The target is small ribosomal subunit protein uS8 from the Parcubacteria group.

Target sequence: MDPIADMLTAMRNALAVKKETVIIPHSRIKFELLTILKDKGFIKDVQRKGRGVDKKIEIFLKYDEAGRPAISEIKRKSRPGQRVYIKSNRIKPIRQGFGLAIISTSRGLMSANDALKSYLGGELICEVW

Starting binder sequence: GIEDLSEKELKDLKLWAETLVLLPGYKPEDVIIDNISEPVKEVMYELVRKYGTDYEAILKEVEERLKEVEQ

All structures and outcomes here are model predictions, and none has been checked by experiment.

## Variant 1: E29D/I32T

The backbone of binder E29 hydrogen-bonds to target K87. Binder I32 pairs backbone to backbone with target Y85 and rests against K87. Relative to the starting design, E29D/I32T is predicted to bind far worse.

D29 only grazes K87, and T32 keeps the pairing but loses the packing. Weaker contact with K87 may explain the drop. Binder E18 also loses its salt bridge to target K75.

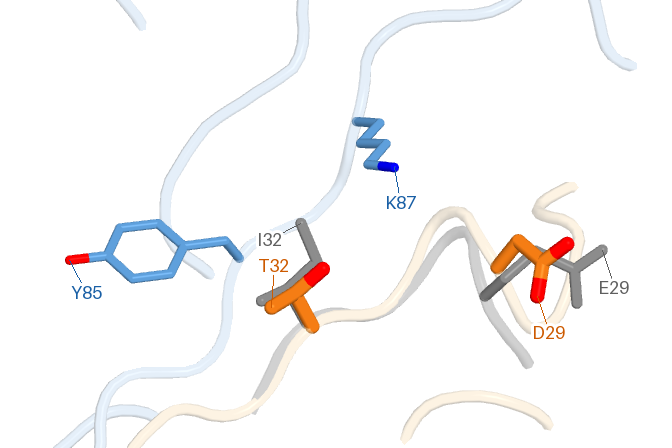
E29D/I32T near target Y85 and K87, with old side chains gray, new ones orange and target residues blue. The close-ups each come from a single predicted structure, whose polar contacts are dashed; only those that persist from model to model count as bonds in the text.

## Variant 2: D12I/E29K

Binder D12, on the first helix, hydrogen-bonds to target Q82, while E29 bonds to K87. The modeled complex suggests that D12I/E29K loosens binding.

I12 leans on Q82 but has no polar side chain to offer it, and K29 merely brushes target N89. The lost hydrogen bonds probably outweigh some new packing elsewhere.

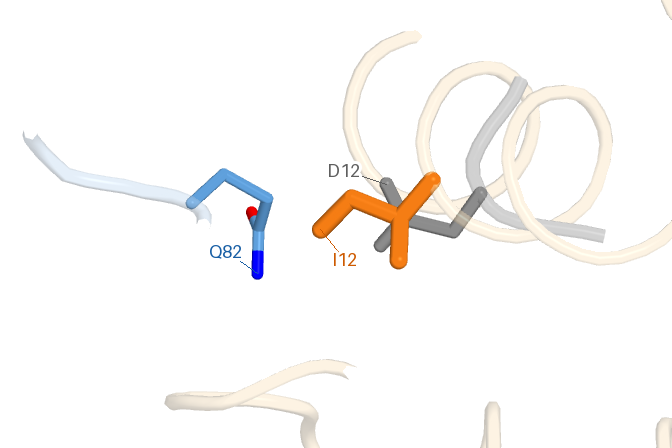
D12I beside target Q82.

## Variant 3: V31I/D34E

Binder V31, in the strand, packs against target I86. Just past the strand, binder D34 bonds through its backbone to target Q82 and R83 and lies against R83. The takeaway for V31I/D34E is that predicted binding improves, and this becomes the working design.

I31 still meets I86. The longer E34 keeps the old contacts, reaches Y85 and adds a side-chain hydrogen bond to the R83 backbone, so its reach may help. Binder L22 gains target A101 and L124. The E18 bridge to K75 is lost here too, suggesting it is dispensable.

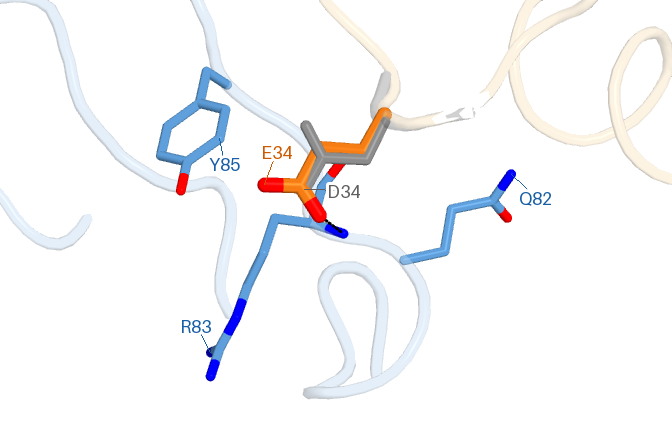
D34E among target Q82, R83 and Y85.

## Variant 4: E18Y/D30V

Binder E18 forms a salt bridge with target K77, and binder D30 pairs with the K87 backbone. So, E18Y/D30V versus the working design: the variant is predicted to bind far more weakly.

The model cannot place it confidently, leaving no contacts to interpret. Removing acids near target lysines is a plausible cost.

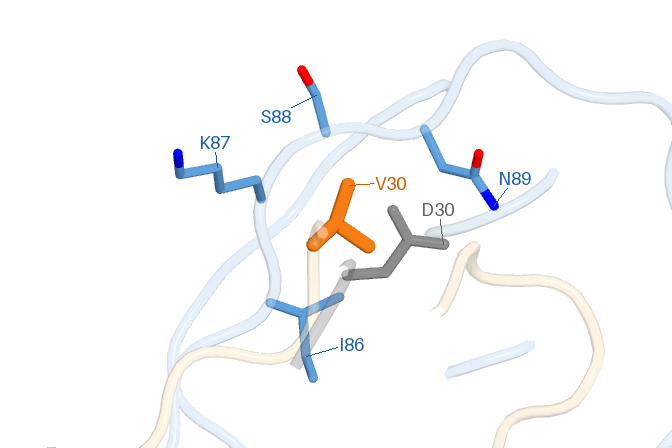
D30V near target I86, K87, S88 and N89.

## Variant 5: P24E/I32D

Binder P24, in a loop, skims target I94 and R95, while I32 contacts Y85 and K87. Relative to the working design, P24E/I32D is expected to bind much worse.

No reliable bound structure emerges. Aspartate favors strands less than isoleucine does, and losing proline may loosen the loop.

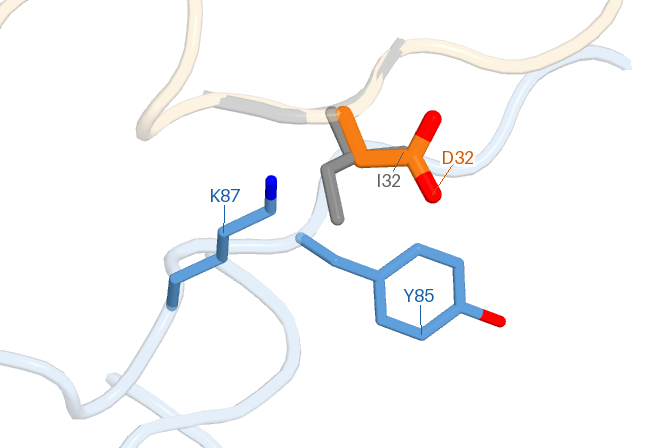
I32D beside target Y85 and K87.

## Variant 6: I32Y/E34Y

Binder I32 and E34 run along the target segment from Q82 to K87. The modeling suggests that I32Y/E34Y greatly loosens binding.

The binder's placement is uncertain. Bulky rings may fit poorly along this strand edge.

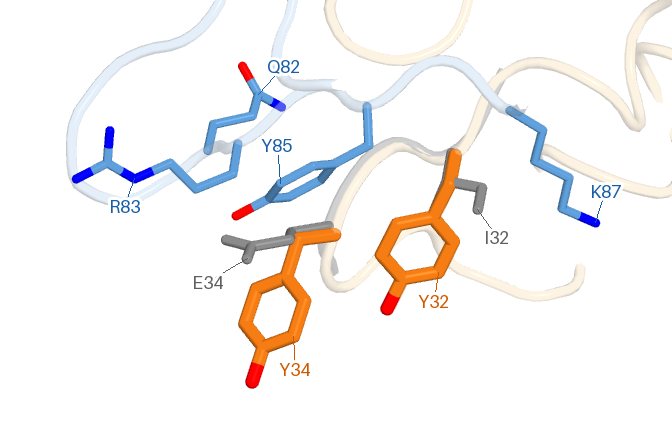
I32Y/E34Y with target Q82, R83, Y85 and K87.

## Variant 7: D12N/I33L

Binder D12 bonds to target Q82, and binder I33 packs against Q82 and V84. The takeaway for D12N/I33L is that predicted binding deteriorates sharply.

Both changes look conservative, yet the model settles on no dependable arrangement. The charge of D12 or the strand-favoring branched shape of I33 may matter.

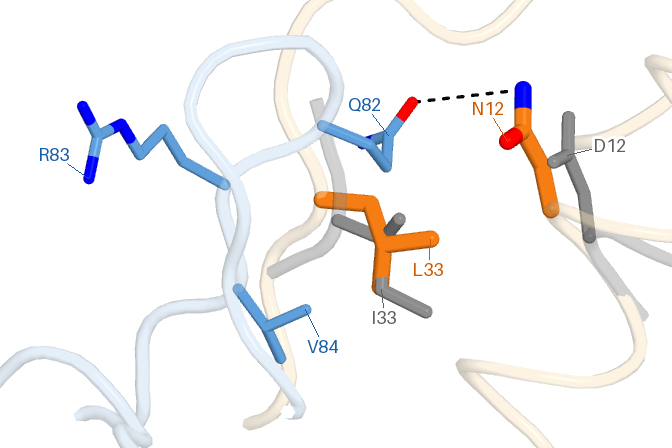
D12N/I33L near target Q82, R83 and V84.

## Variant 8: E18R/I32S

Binder E18 bridges to target K77, and I32 lies against K87. So, E18R/I32S versus the working design: the variant is computed to bind far more weakly.

The complex is too uncertain to read. Arginine would bring positive charge toward K77, and serine offers little packing surface.

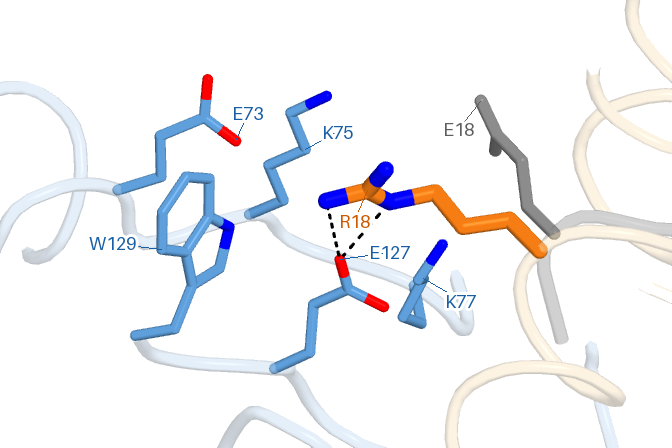
E18R with target E73, K75, K77, E127 and W129.

## Variant 9: E18Y/K27Q

Binder K27 only grazes target I91, whereas E18 has its bridge to K77. Relative to the working design, E18Y/K27Q is predicted to bind far worse.

Again no trustworthy placement appears. E18 replacements fare badly with different partners, which hints that its salt bridge matters.

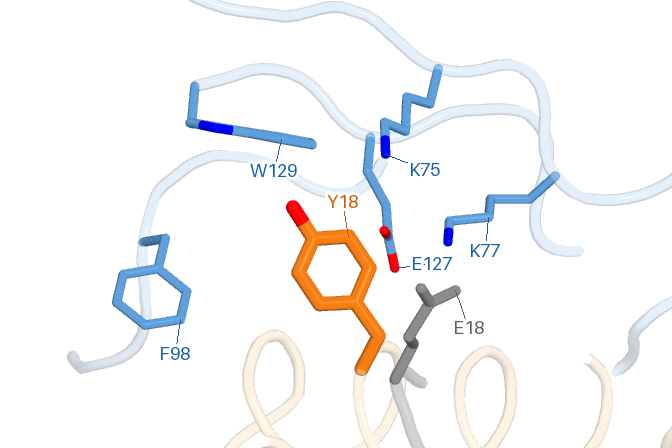
E18Y among target K75, K77, F98, E127 and W129.

## Variant 10: P24K/K27W

Binder P24 sits loosely by target I94 and R95, and K27 by I91. The modeled complex suggests that P24K/K27W loosens binding considerably.

K24 lies against R95, bringing like charges together, and W27 finds no lasting partner. Repulsion may contribute, but an acid at 24 also fared badly, so losing proline could be the shared problem.

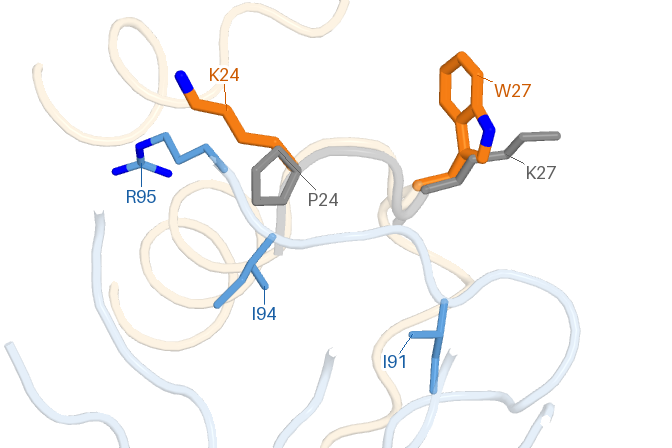
P24K/K27W near target I91, I94 and R95.

## Variant 11: I32T/E34D

Binder I32 packs against target K87, and the E34 side chain reaches Y85 and the R83 backbone. The takeaway for I32T/E34D is that predicted binding deteriorates.

Backbone pairing survives, but those side-chain contacts vanish. Pairing alone seems unable to make up for the smaller side chains.

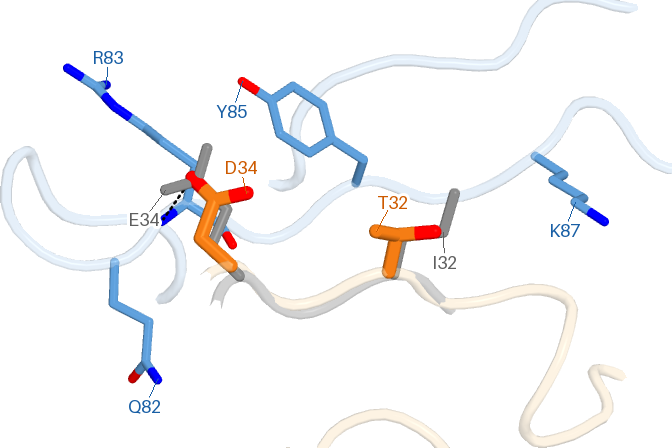
I32T/E34D along target Q82, R83, Y85 and K87.

## Variant 12: T19V/L23F

Binder T19, on the first helix, has only glancing contact with target K77, I86 and L124. Binder L23, just beyond, packs against I86. So, T19V/L23F versus the working design: the variant is predicted to bind more tightly, and it is carried forward.

V19 settles against L124, and F23 spans I86, A112 and L124. Replacing a hydroxyl with a methyl and adding a ring probably suits this hydrophobic patch, although L22 gives up A101 and L124.

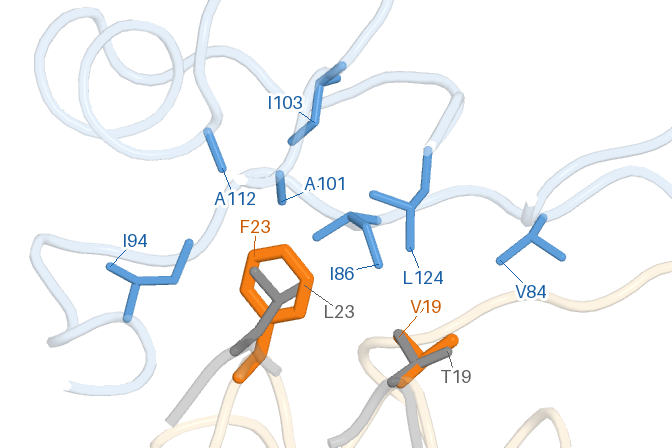
T19V/L23F by target V84, I86, A112 and L124.

## Variant 13: Y26S/N35Y

Binder Y26, in the loop, packs against target I86, N89 and L116 and bonds to the K87 backbone. Binder N35 skims target G81 and Q82. Relative to the working design, Y26S/N35Y is expected to bind better, and it becomes the new working design.

The new residues do not explain this: S26 only brushes target R90 and K92, and Y35 brushes G81. Elsewhere, binder L22 gains target F98, D30 gains R90 and E56 gains R95, while I31 leaves I86. Removing the large ring may let the binder settle differently.

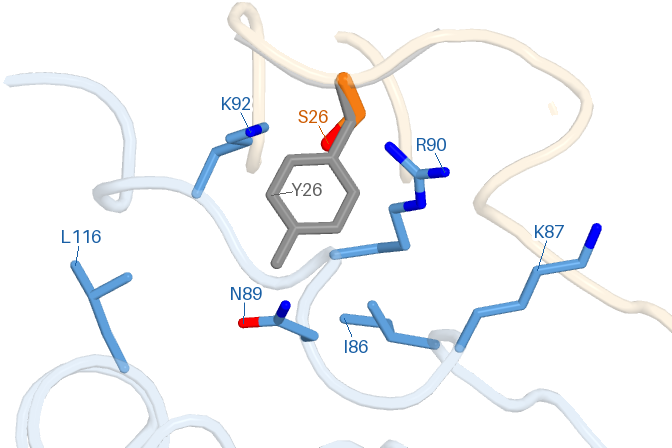
Y26S near target I86, K87, N89, R90, K92 and L116.

## Variant 14: L15F/E56R

Binder L15 packs against target V84, and binder E56, on the third helix, forms a salt bridge with target R95. The model suggests that L15F/E56R greatly loosens binding.

F15 keeps V84 and reaches K77, but the E18 bridge to K77 breaks. R56 holds no stable contact, and L22 loses F98 and its backbone bond to R95. Crowding near K77 and charge reversal near R95 may both hurt.

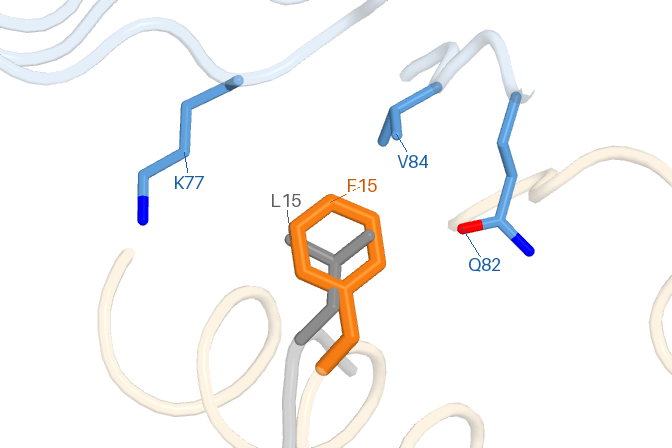
L15F among target K77, Q82 and V84.

## Variant 15: V21S/E29R

Binder V21 packs against target R95, and the E29 backbone bonds to K87. The takeaway for V21S/E29R is that predicted binding holds about steady, so the working design stays.

S21 trades packing for a hydrogen bond from its backbone to R95. R29 keeps the K87 bond, which may tolerate reversed charge because it uses the binder's backbone.

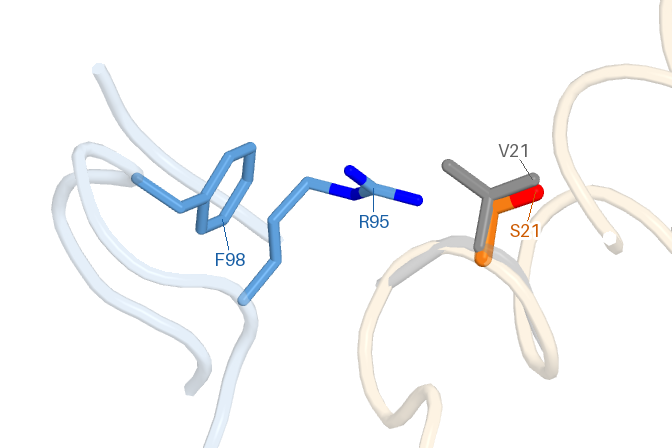
V21S beside target R95 and F98.

## Variant 16: V19W/E34Q

Binder V19 rests on target L124, and E34 contacts Q82, R83 and Y85. So, V19W/E34Q versus the working design: the variant is predicted to bind far more weakly.

W19 adds K77 and V84, Q34 keeps the glutamate's contacts, and I32 slips off Y85. These contacts hardly explain so large a drop. Tryptophan may be too big, or the negative charge near R83 may matter.

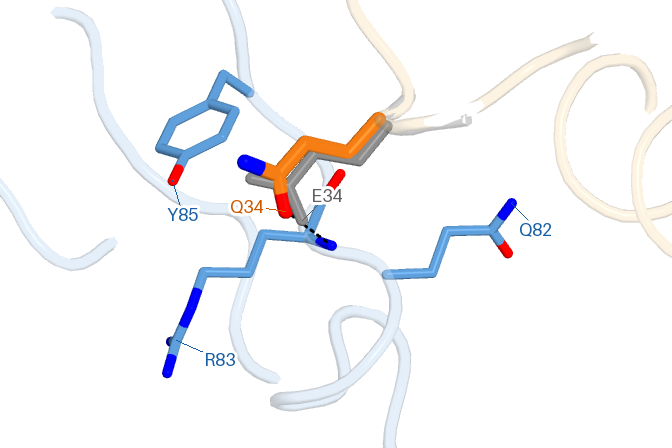
E34Q with target Q82, R83 and Y85.

## Variant 17: F23L/E34D

Binder F23 now contacts target I86, I91, I94, A112 and L124, while E34 reaches Y85. Relative to the working design, F23L/E34D is predicted to bind worse.

L23 retains only I86. D34 loses Y85, as does I32, though L22 regains L124. Both smaller side chains probably leave useful surface uncovered.

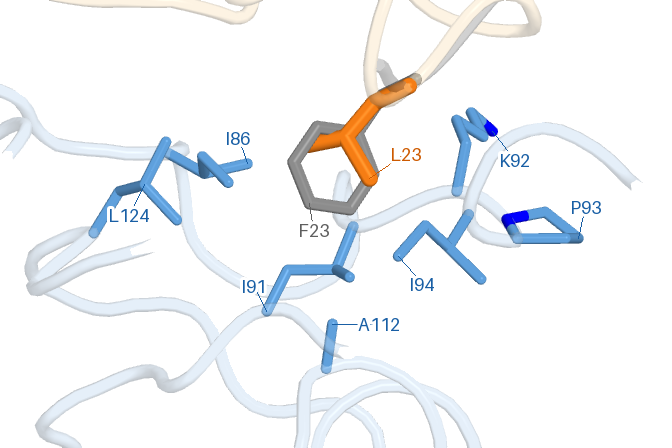
F23L among target I86, I91, I94, A112 and L124.

## What the target asks of a binder

The best design is variant 13, which carries T19V/L23F/Y26S/V31I/D34E/N35Y. It is predicted to bind far better than the start, with a confidently modeled interface.

Final sequence: GIEDLSEKELKDLKLWAEVLVLFPGSKPEDIIIEYISEPVKEVMYELVRKYGTDYEAILKEVEERLKEVEQ

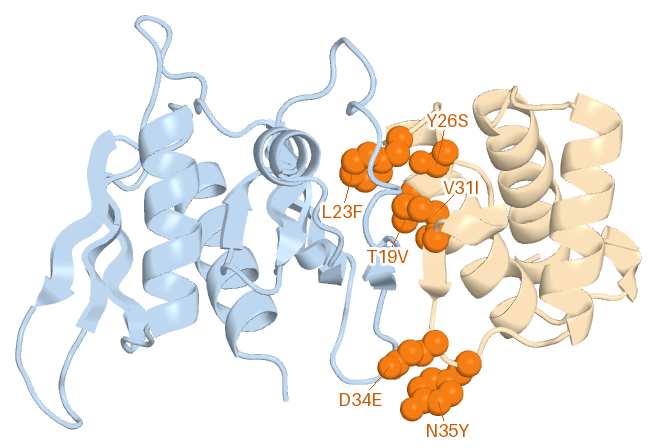
The final complex, with the target pale blue, the binder pale orange and side chains that differ from the start as orange spheres.

Every variant pairs its changes, so preferences at single positions remain inferences. The predictions favor a binder whose positions 30, 32 and 34 pair with the backbone of target K87, Y85 and R83, with isoleucines at 32 and 33 and the reach of glutamate at 34.

They also favor fitted hydrophobic side chains: binder L15 on target V84, V19 on L124, L22 on I94 and F98, and F23 in the patch around I86 and A112. Acids serve the surrounding polar residues, with binder D12 at target Q82, E18 at K77, D30 at R90 and E56 at R95.

Position 26 can be small, and 21 and 29 show some tolerance. The predictions argue against removing those acids, replacing I32 or P24, shortening the side chain at 34, or putting large rings at 15 or 19.